A lone histidine, carried on a loop beside helices rich in nonpolar side chains, marked the binding site on the target, a rubrerythrin domain-containing protein from Desulfobacteraceae. The binder was a nanobody of 117 residues. None of its variants was made or assayed, so all structures and binding effects are predictions.

Target sequence: MAYDFNVNEVFEMAIQIEANGANFYRKAAGMQKDPDNKAFLEKLARMEDKHKTTFESMQKEVSEGEKQETVFDPADELSMYLKAMADNHGGEGDPDIVDAFTGEEPIEEIITTAIGLEKESILFYLGLKDLVPAKYGHDKLDHIIKEEKLHIAQLTGFLKKIKA

Starting nanobody: EVQLVESGGGLVQPGGSLRLSCVGSGRTFSIPWYGWYRQAPGQEPEFLARIFDTGSTTYADSVKGRFTISRDLAKSTVYLQMDYLKPEDTAVYYCNAMLFLFLTLAWGQGTQVTVSS

Numbering ran sequentially along each chain, without an antibody scheme. At the outset, the binder's CDR3 lay against target I17, I97, L117 and the histidine, H89, while CDR2 met the acidic target residues E105 and E109. Each round edited the best design so far, called the reference, and was judged against it.

## Round 1: P32Y/M98L

Predicted affinity following P32Y/M98L turned out far lower. Binder P32 in CDR1 had rested on target T113, and binder M98 in CDR3 on target I97. The variant could not be placed reliably. A bulky tyrosine may have crowded the interface, or branched leucine may have fitted less well than flexible methionine, but the round could not separate the two. Both edits were dropped.

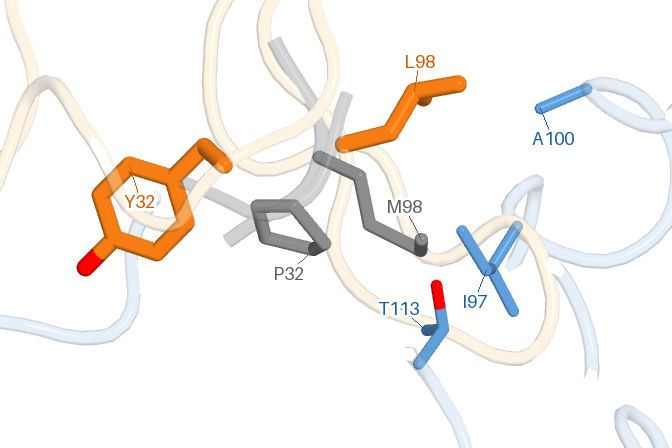
P32Y/M98L is overlaid on the reference pose, with old side chains gray, new ones orange, and target I97, A100 and T113 blue. In every panel, a dashed line is a polar contact in that particular model; the text follows the consensus of the predictions, so the two can differ.

## Round 2: T28Y/F102Q/T104N

Modelled binding after T28Y/F102Q/T104N moved sharply downward, and the reference stood. In CDR3, F102 had nestled against target M13, Q16, I17 and H89, while T104 hydrogen-bonded to the target H89 backbone. Binder T28 in CDR1 had only grazed target N88. No dependable complex emerged, though polar glutamine was plausibly a poor substitute for a ring covering nonpolar surface.

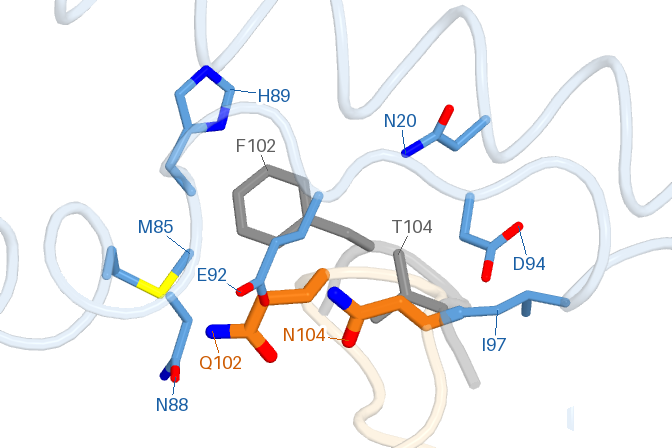
F102Q and T104N are shown near target N20, M85, N88 and H89.

## Round 3: F100L/L103E/L105I

Once F100L/L103E/L105I was made, the binder was expected to grip more loosely than the reference, and the edits were discarded. All lay in CDR3: F100 had covered target T113, G116, L117 and E120, L103 had met target F24, I97 and L117, and L105 had touched target I97 and A100. The new geometry was uncertain, but burying a glutamate among hydrophobic neighbours was a likely cost.

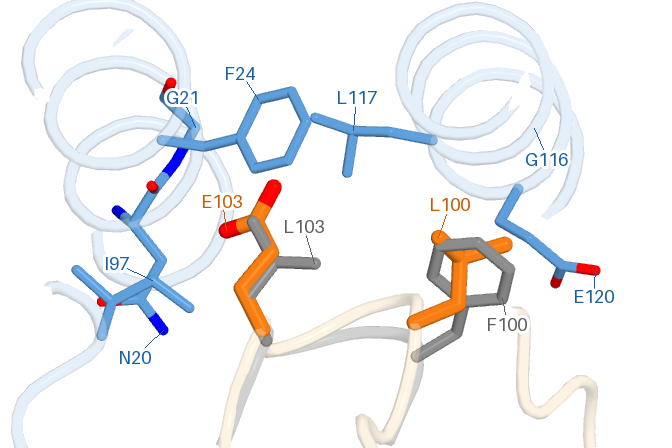
L103E and F100L appear with target F24, I97, L117 and E120.

## Round 4: W33Y/T54G/L105V

The W33Y/T54G/L105V variant performed far worse than the reference in prediction and was set aside. Binder W33 in CDR1 had lain against target A100 and F101 and hydrogen-bonded to target T113. Binder T54 in CDR2 had hydrogen-bonded to target E109. Each edit shrank a contacting side chain, including binder L105, so the losses may have accumulated, although no trustworthy structure showed how.

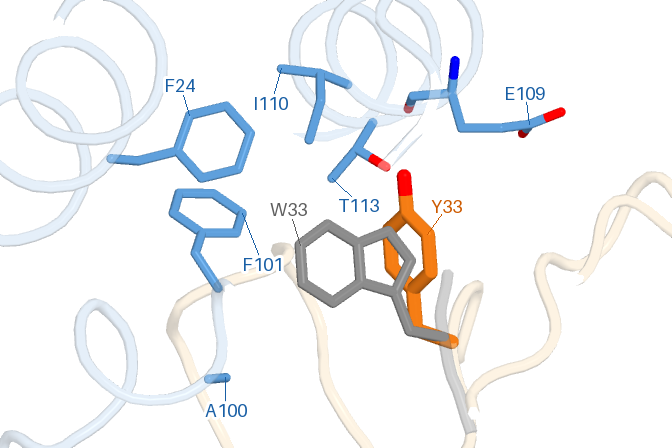
W33Y is superimposed on the reference pose beside target A100, F101 and T113.

## Round 5: R50H/F52N

Computed affinity following R50H/F52N came out much lower, leaving the reference in place. In CDR2, R50 had formed a salt bridge with target E105 and a hydrogen bond to the target A100 backbone, while F52 leaned on target E105, P106 and E109. The variant's placement was unresolved. Histidine, shorter and mostly neutral, probably could not stand in for arginine, and asparagine offered little of phenylalanine's packing surface.

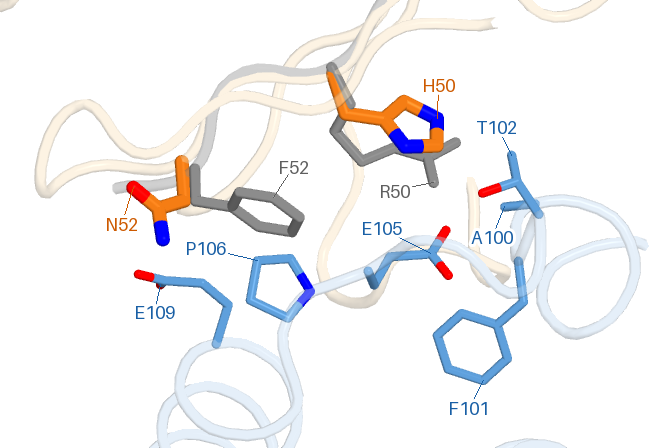
R50H/F52N is laid over the reference pose near target A100, E105, P106 and E109.

## Round 6: T54K/F102W

Per the model, binding after T54K/F102W fell steeply, and neither edit was kept. Lysine at binder position 54 could in principle have paired with target E109, but it gave up threonine's compact hydrogen bond to that residue. Tryptophan kept binder position 102 aromatic, yet may have been too large for the space by target M13 and I17. Without a credible pose, both explanations remained conjecture.

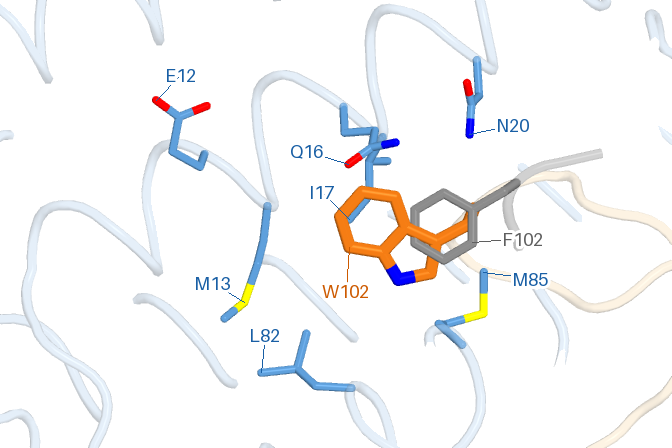
F102W is shown among target M13, Q16, I17 and N20.

## Round 7: F102M/L105R

With F102M/L105R in place, the binder was predicted to hold the target far more loosely, so the reference remained. Methionine preserved the hydrophobicity of binder F102 but lacked its flat, rigid face. Arginine brought charge to where binder L105 had met nonpolar target I97 and A100. Either could have contributed to the lack of a well-defined complex.

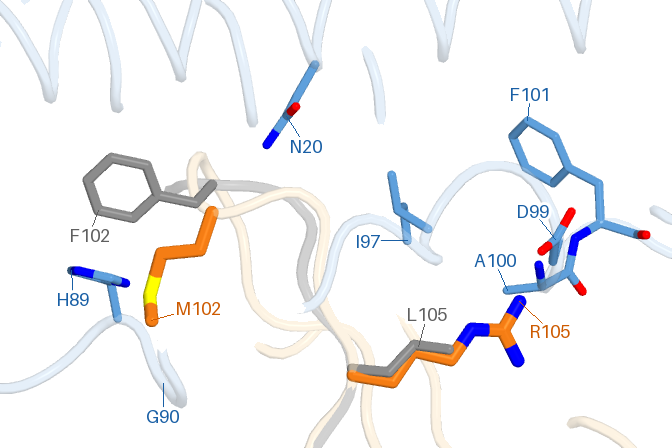
F102M/L105R is overlaid on the reference pose with target N20, H89, I97 and A100.

## Round 8: R50L/L103P

The R50L/L103P variant fared much worse than the reference in the calculation and was rejected. Leucine could supply neither of binder R50's polar links to target A100 and E105. Proline replaced binder L103 beside target F24 and L117, and its constrained backbone may also have distorted CDR3. No reliable pose distinguished these effects.

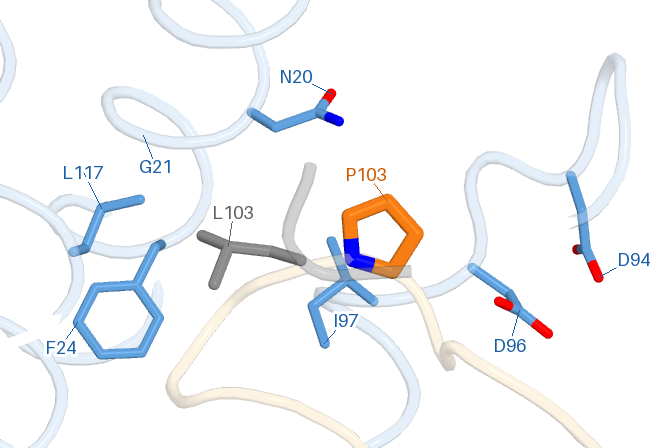
L103P is superimposed on the reference pose near target F24, I97 and L117.

## Round 9: R27L/T104V

Predicted affinity following R27L/T104V was far lower, and the starting design remained the reference. Binder R27 in CDR1 had merely brushed target N88. Valine resembles threonine in shape but has no hydroxyl, so it probably forfeited binder T104's hydrogen bond to the target H89 backbone. With the variant's position unsettled, an effect of the lost arginine was also possible.

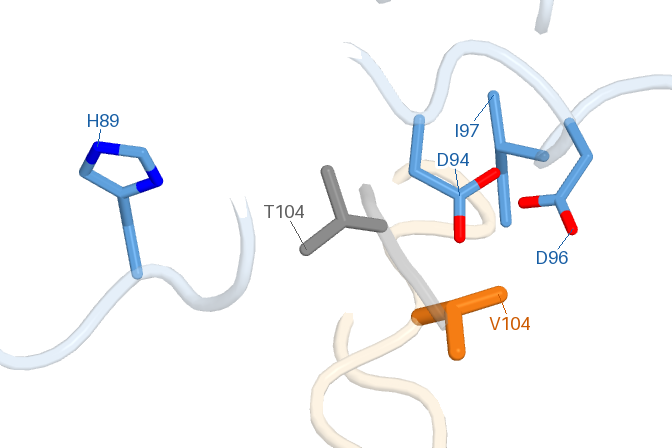
T104V is laid over the reference pose beside target H89, D94, D96 and I97.

## Round 10: F29S/M98L/F100G

Modelled binding after F29S/M98L/F100G moved upward, and this variant became the reference. Binder L98 kept methionine's contact with target I97. Binder G100 surrendered the ring's packing along the helix from target T113 to E120, retaining only a faint touch on target L117. In CDR1, S29 grazed target E120, whereas F29 had made no lasting contact.

Elsewhere, binder T28 gained a hydrogen bond to the target A84 backbone, the backbone of binder S30 bonded to target E120, and binder L99 settled against target N88. Binder L105 loosened from target A100. Removing the bulky rings may have let the loops seat differently, although no single edit could be credited.

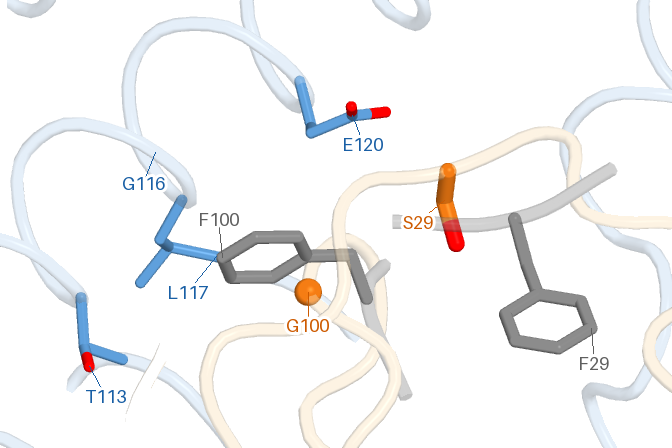
F100G and F29S appear with target T113, G116, L117 and E120.

## Round 11: S29M/S30E/L99T

Once S29M/S30E/L99T was made, the predicted grip was looser than that of the new reference, which was retained. Binder M29 reached target M85, and binder L103 gained a backbone-to-backbone hydrogen bond with target I97. However, binder E30 lost serine's bond to target E120, and binder T99 lost leucine's packing against target N88. Repulsion between the two glutamates may have contributed.

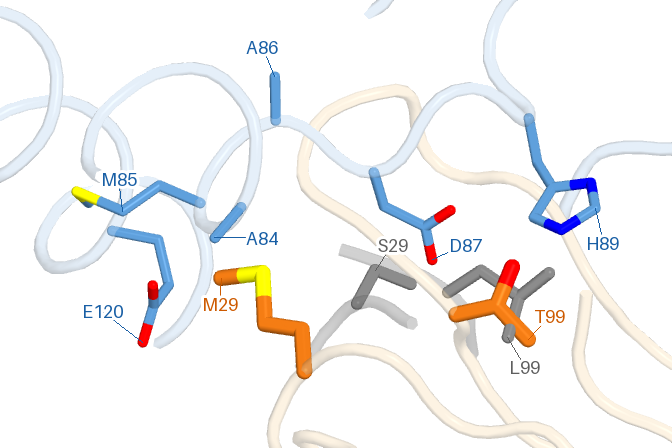
S29M and L99T are shown near target M85, H89 and E120, with the old binder overlaid on the new pose.

## Round 12: F102L/L105F

The F102L/L105F variant performed about on par with the reference in prediction and was not adopted. Binder L102 kept target I17 and the backbone hydrogen bond to target N20, but traded target M13, A86 and H89 for Q16. Binder F105 pressed on target A100, which leucine had scarcely reached.

The pose also shifted. Binder W33 gained packing with target F24 and E105 and a hydrogen bond to target T113, while binder T28 and S30 lost their bonds to target A84 and E120. Gains and losses apparently cancelled.

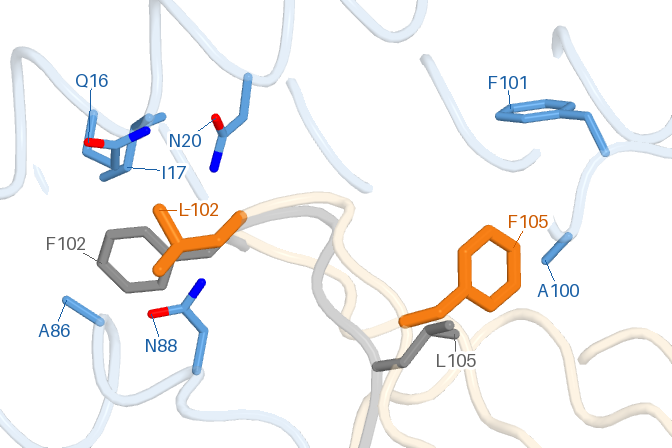
F102L/L105F is shown with target Q16, I17, N20 and A100.

## Round 13: R50K/L98G/L101M

Computed affinity following R50K/L98G/L101M turned out far lower, with no convincing pose, and the edits were dropped. Lysine kept binder R50's charge but lacked the branched group suited to engaging target A100 and E105 together. Glycine removed binder L98's side chain from target I97. Methionine replaced binder L101 against target I17, M85, E120 and F124. Any of these might have contributed.

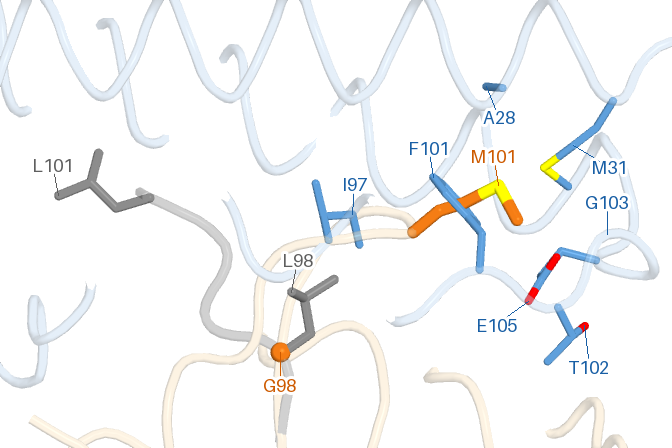
L101M and L98G are overlaid on the reference pose, with target I97, F101 and E105 drawn.

## Round 14: L101M/L105H

Per the model, binding after L101M/L105H declined, and the reference held. Binder M101 kept leucine's partners and added a backbone hydrogen bond to target E120. Binder H105 settled on target A100, and binder W107 gained contact with target V98. These contacts did not explain the decline.

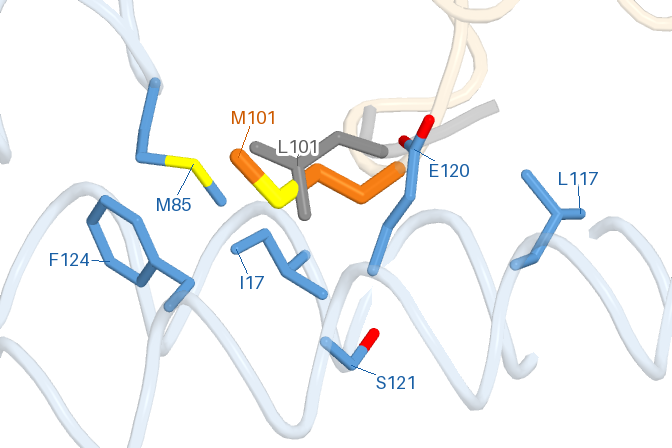
L101M is shown among target I17, M85, E120 and F124.

## Round 15: T54V/L98Y/T104N

With T54V/L98Y/T104N made, the binder was expected to grip far more loosely, and the variant was discarded. Valine removed the hydroxyl with which binder T54 could bond to target E109, and tyrosine added bulk where binder L98 met target I97. Binder T104 by now only skimmed target N20, N88 and H89. The first two edits thus seemed likelier causes, but the complex was too uncertain to confirm this.

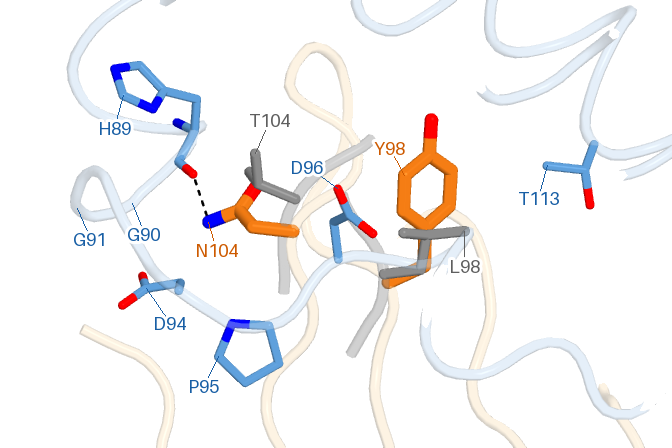
T104N and L98Y appear with target H89, D94, D96 and T113.

## Round 16: L103Y/T104G

The L103Y/T104G variant performed far worse than the reference in the model and was not kept. Binder L103 had fitted among target N20, F24, I97 and L117, a space that tyrosine may have overfilled. The adjacent glycine could also have made CDR3 too flexible. No secure placement was found to test either idea.

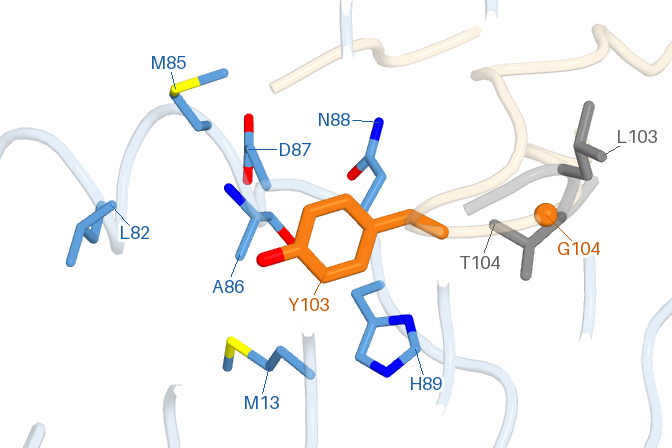
L103Y/T104G is laid over the reference pose near target M85, N88 and H89.

## Round 17: P32Y/T58L

Predicted affinity following P32Y/T58L turned out far higher, and both edits were carried forward. Binder P32 had rested only on target T113. Y32 extended that packing to target G116 and L117 and hydrogen-bonded to their backbones and to target E120. In CDR2, L58 lay against target E104 and E105, where T58 had lacked a stable contact. Binder W33 also gained packing with target E105 and a hydrogen bond to target T113, and binder L105 met target D99.

P32Y had accompanied a large predicted loss in round 1, when binder F100 still covered the same stretch of helix. F100G may therefore have cleared room for the tyrosine, although other edits also differed and P32Y was never tried alone.

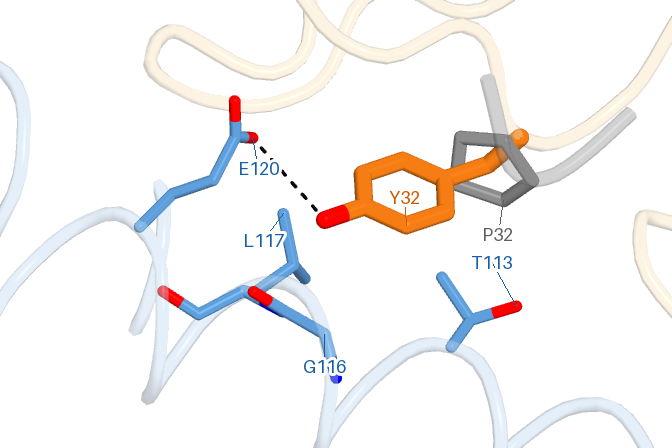
P32Y is shown against target T113, G116, L117 and E120.

## What the target wanted

The best design came from round 17 and carried F29S/P32Y/T58L/M98L/F100G. It was predicted to bind far better than the starting nanobody, with moderate confidence in its interface.

Final nanobody: EVQLVESGGGLVQPGGSLRLSCVGSGRTSSIYWYGWYRQAPGQEPEFLARIFDTGSTLYADSVKGRFTISRDLAKSTVYLQMDYLKPEDTAVYYCNALLGLFLTLAWGQGTQVTVSS

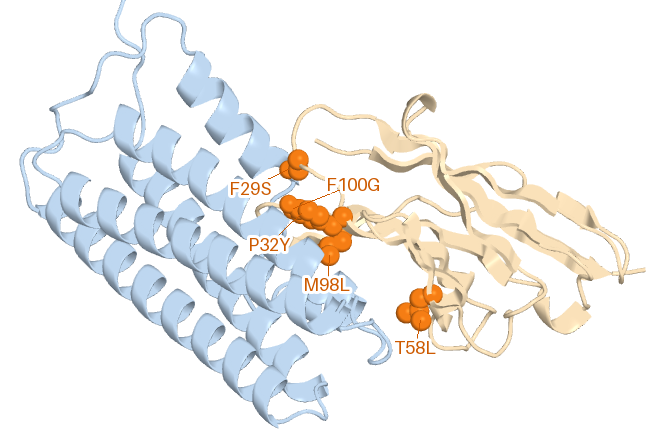
The whole final complex is shown with the target pale blue, the binder pale orange and side chains that differ from the start as orange spheres.

The predictions favored a hydrophobic CDR3, with L101 and F102 around target I17, L98 and L103 against target I97, and L99 on target N88. Leucine was tolerated at binder position 102 alongside L105F. On the helix from target T113 to E120, they favored binder Y32, able both to pack and to hydrogen-bond, together with small residues at binder positions 29, 30 and 100. Around target A100, E105 and E109, the preferred binder offered aromatic W33 and F52, positively charged R50, hydroxyls at T54 and S56, and nonpolar L58.

The predictions disfavored variants that replaced binder R50 or T54, put charge, proline or a large ring at binder position 103, or brought an acid toward target E120. Because edits always came in groups, these preferences described combinations more securely than individual side chains.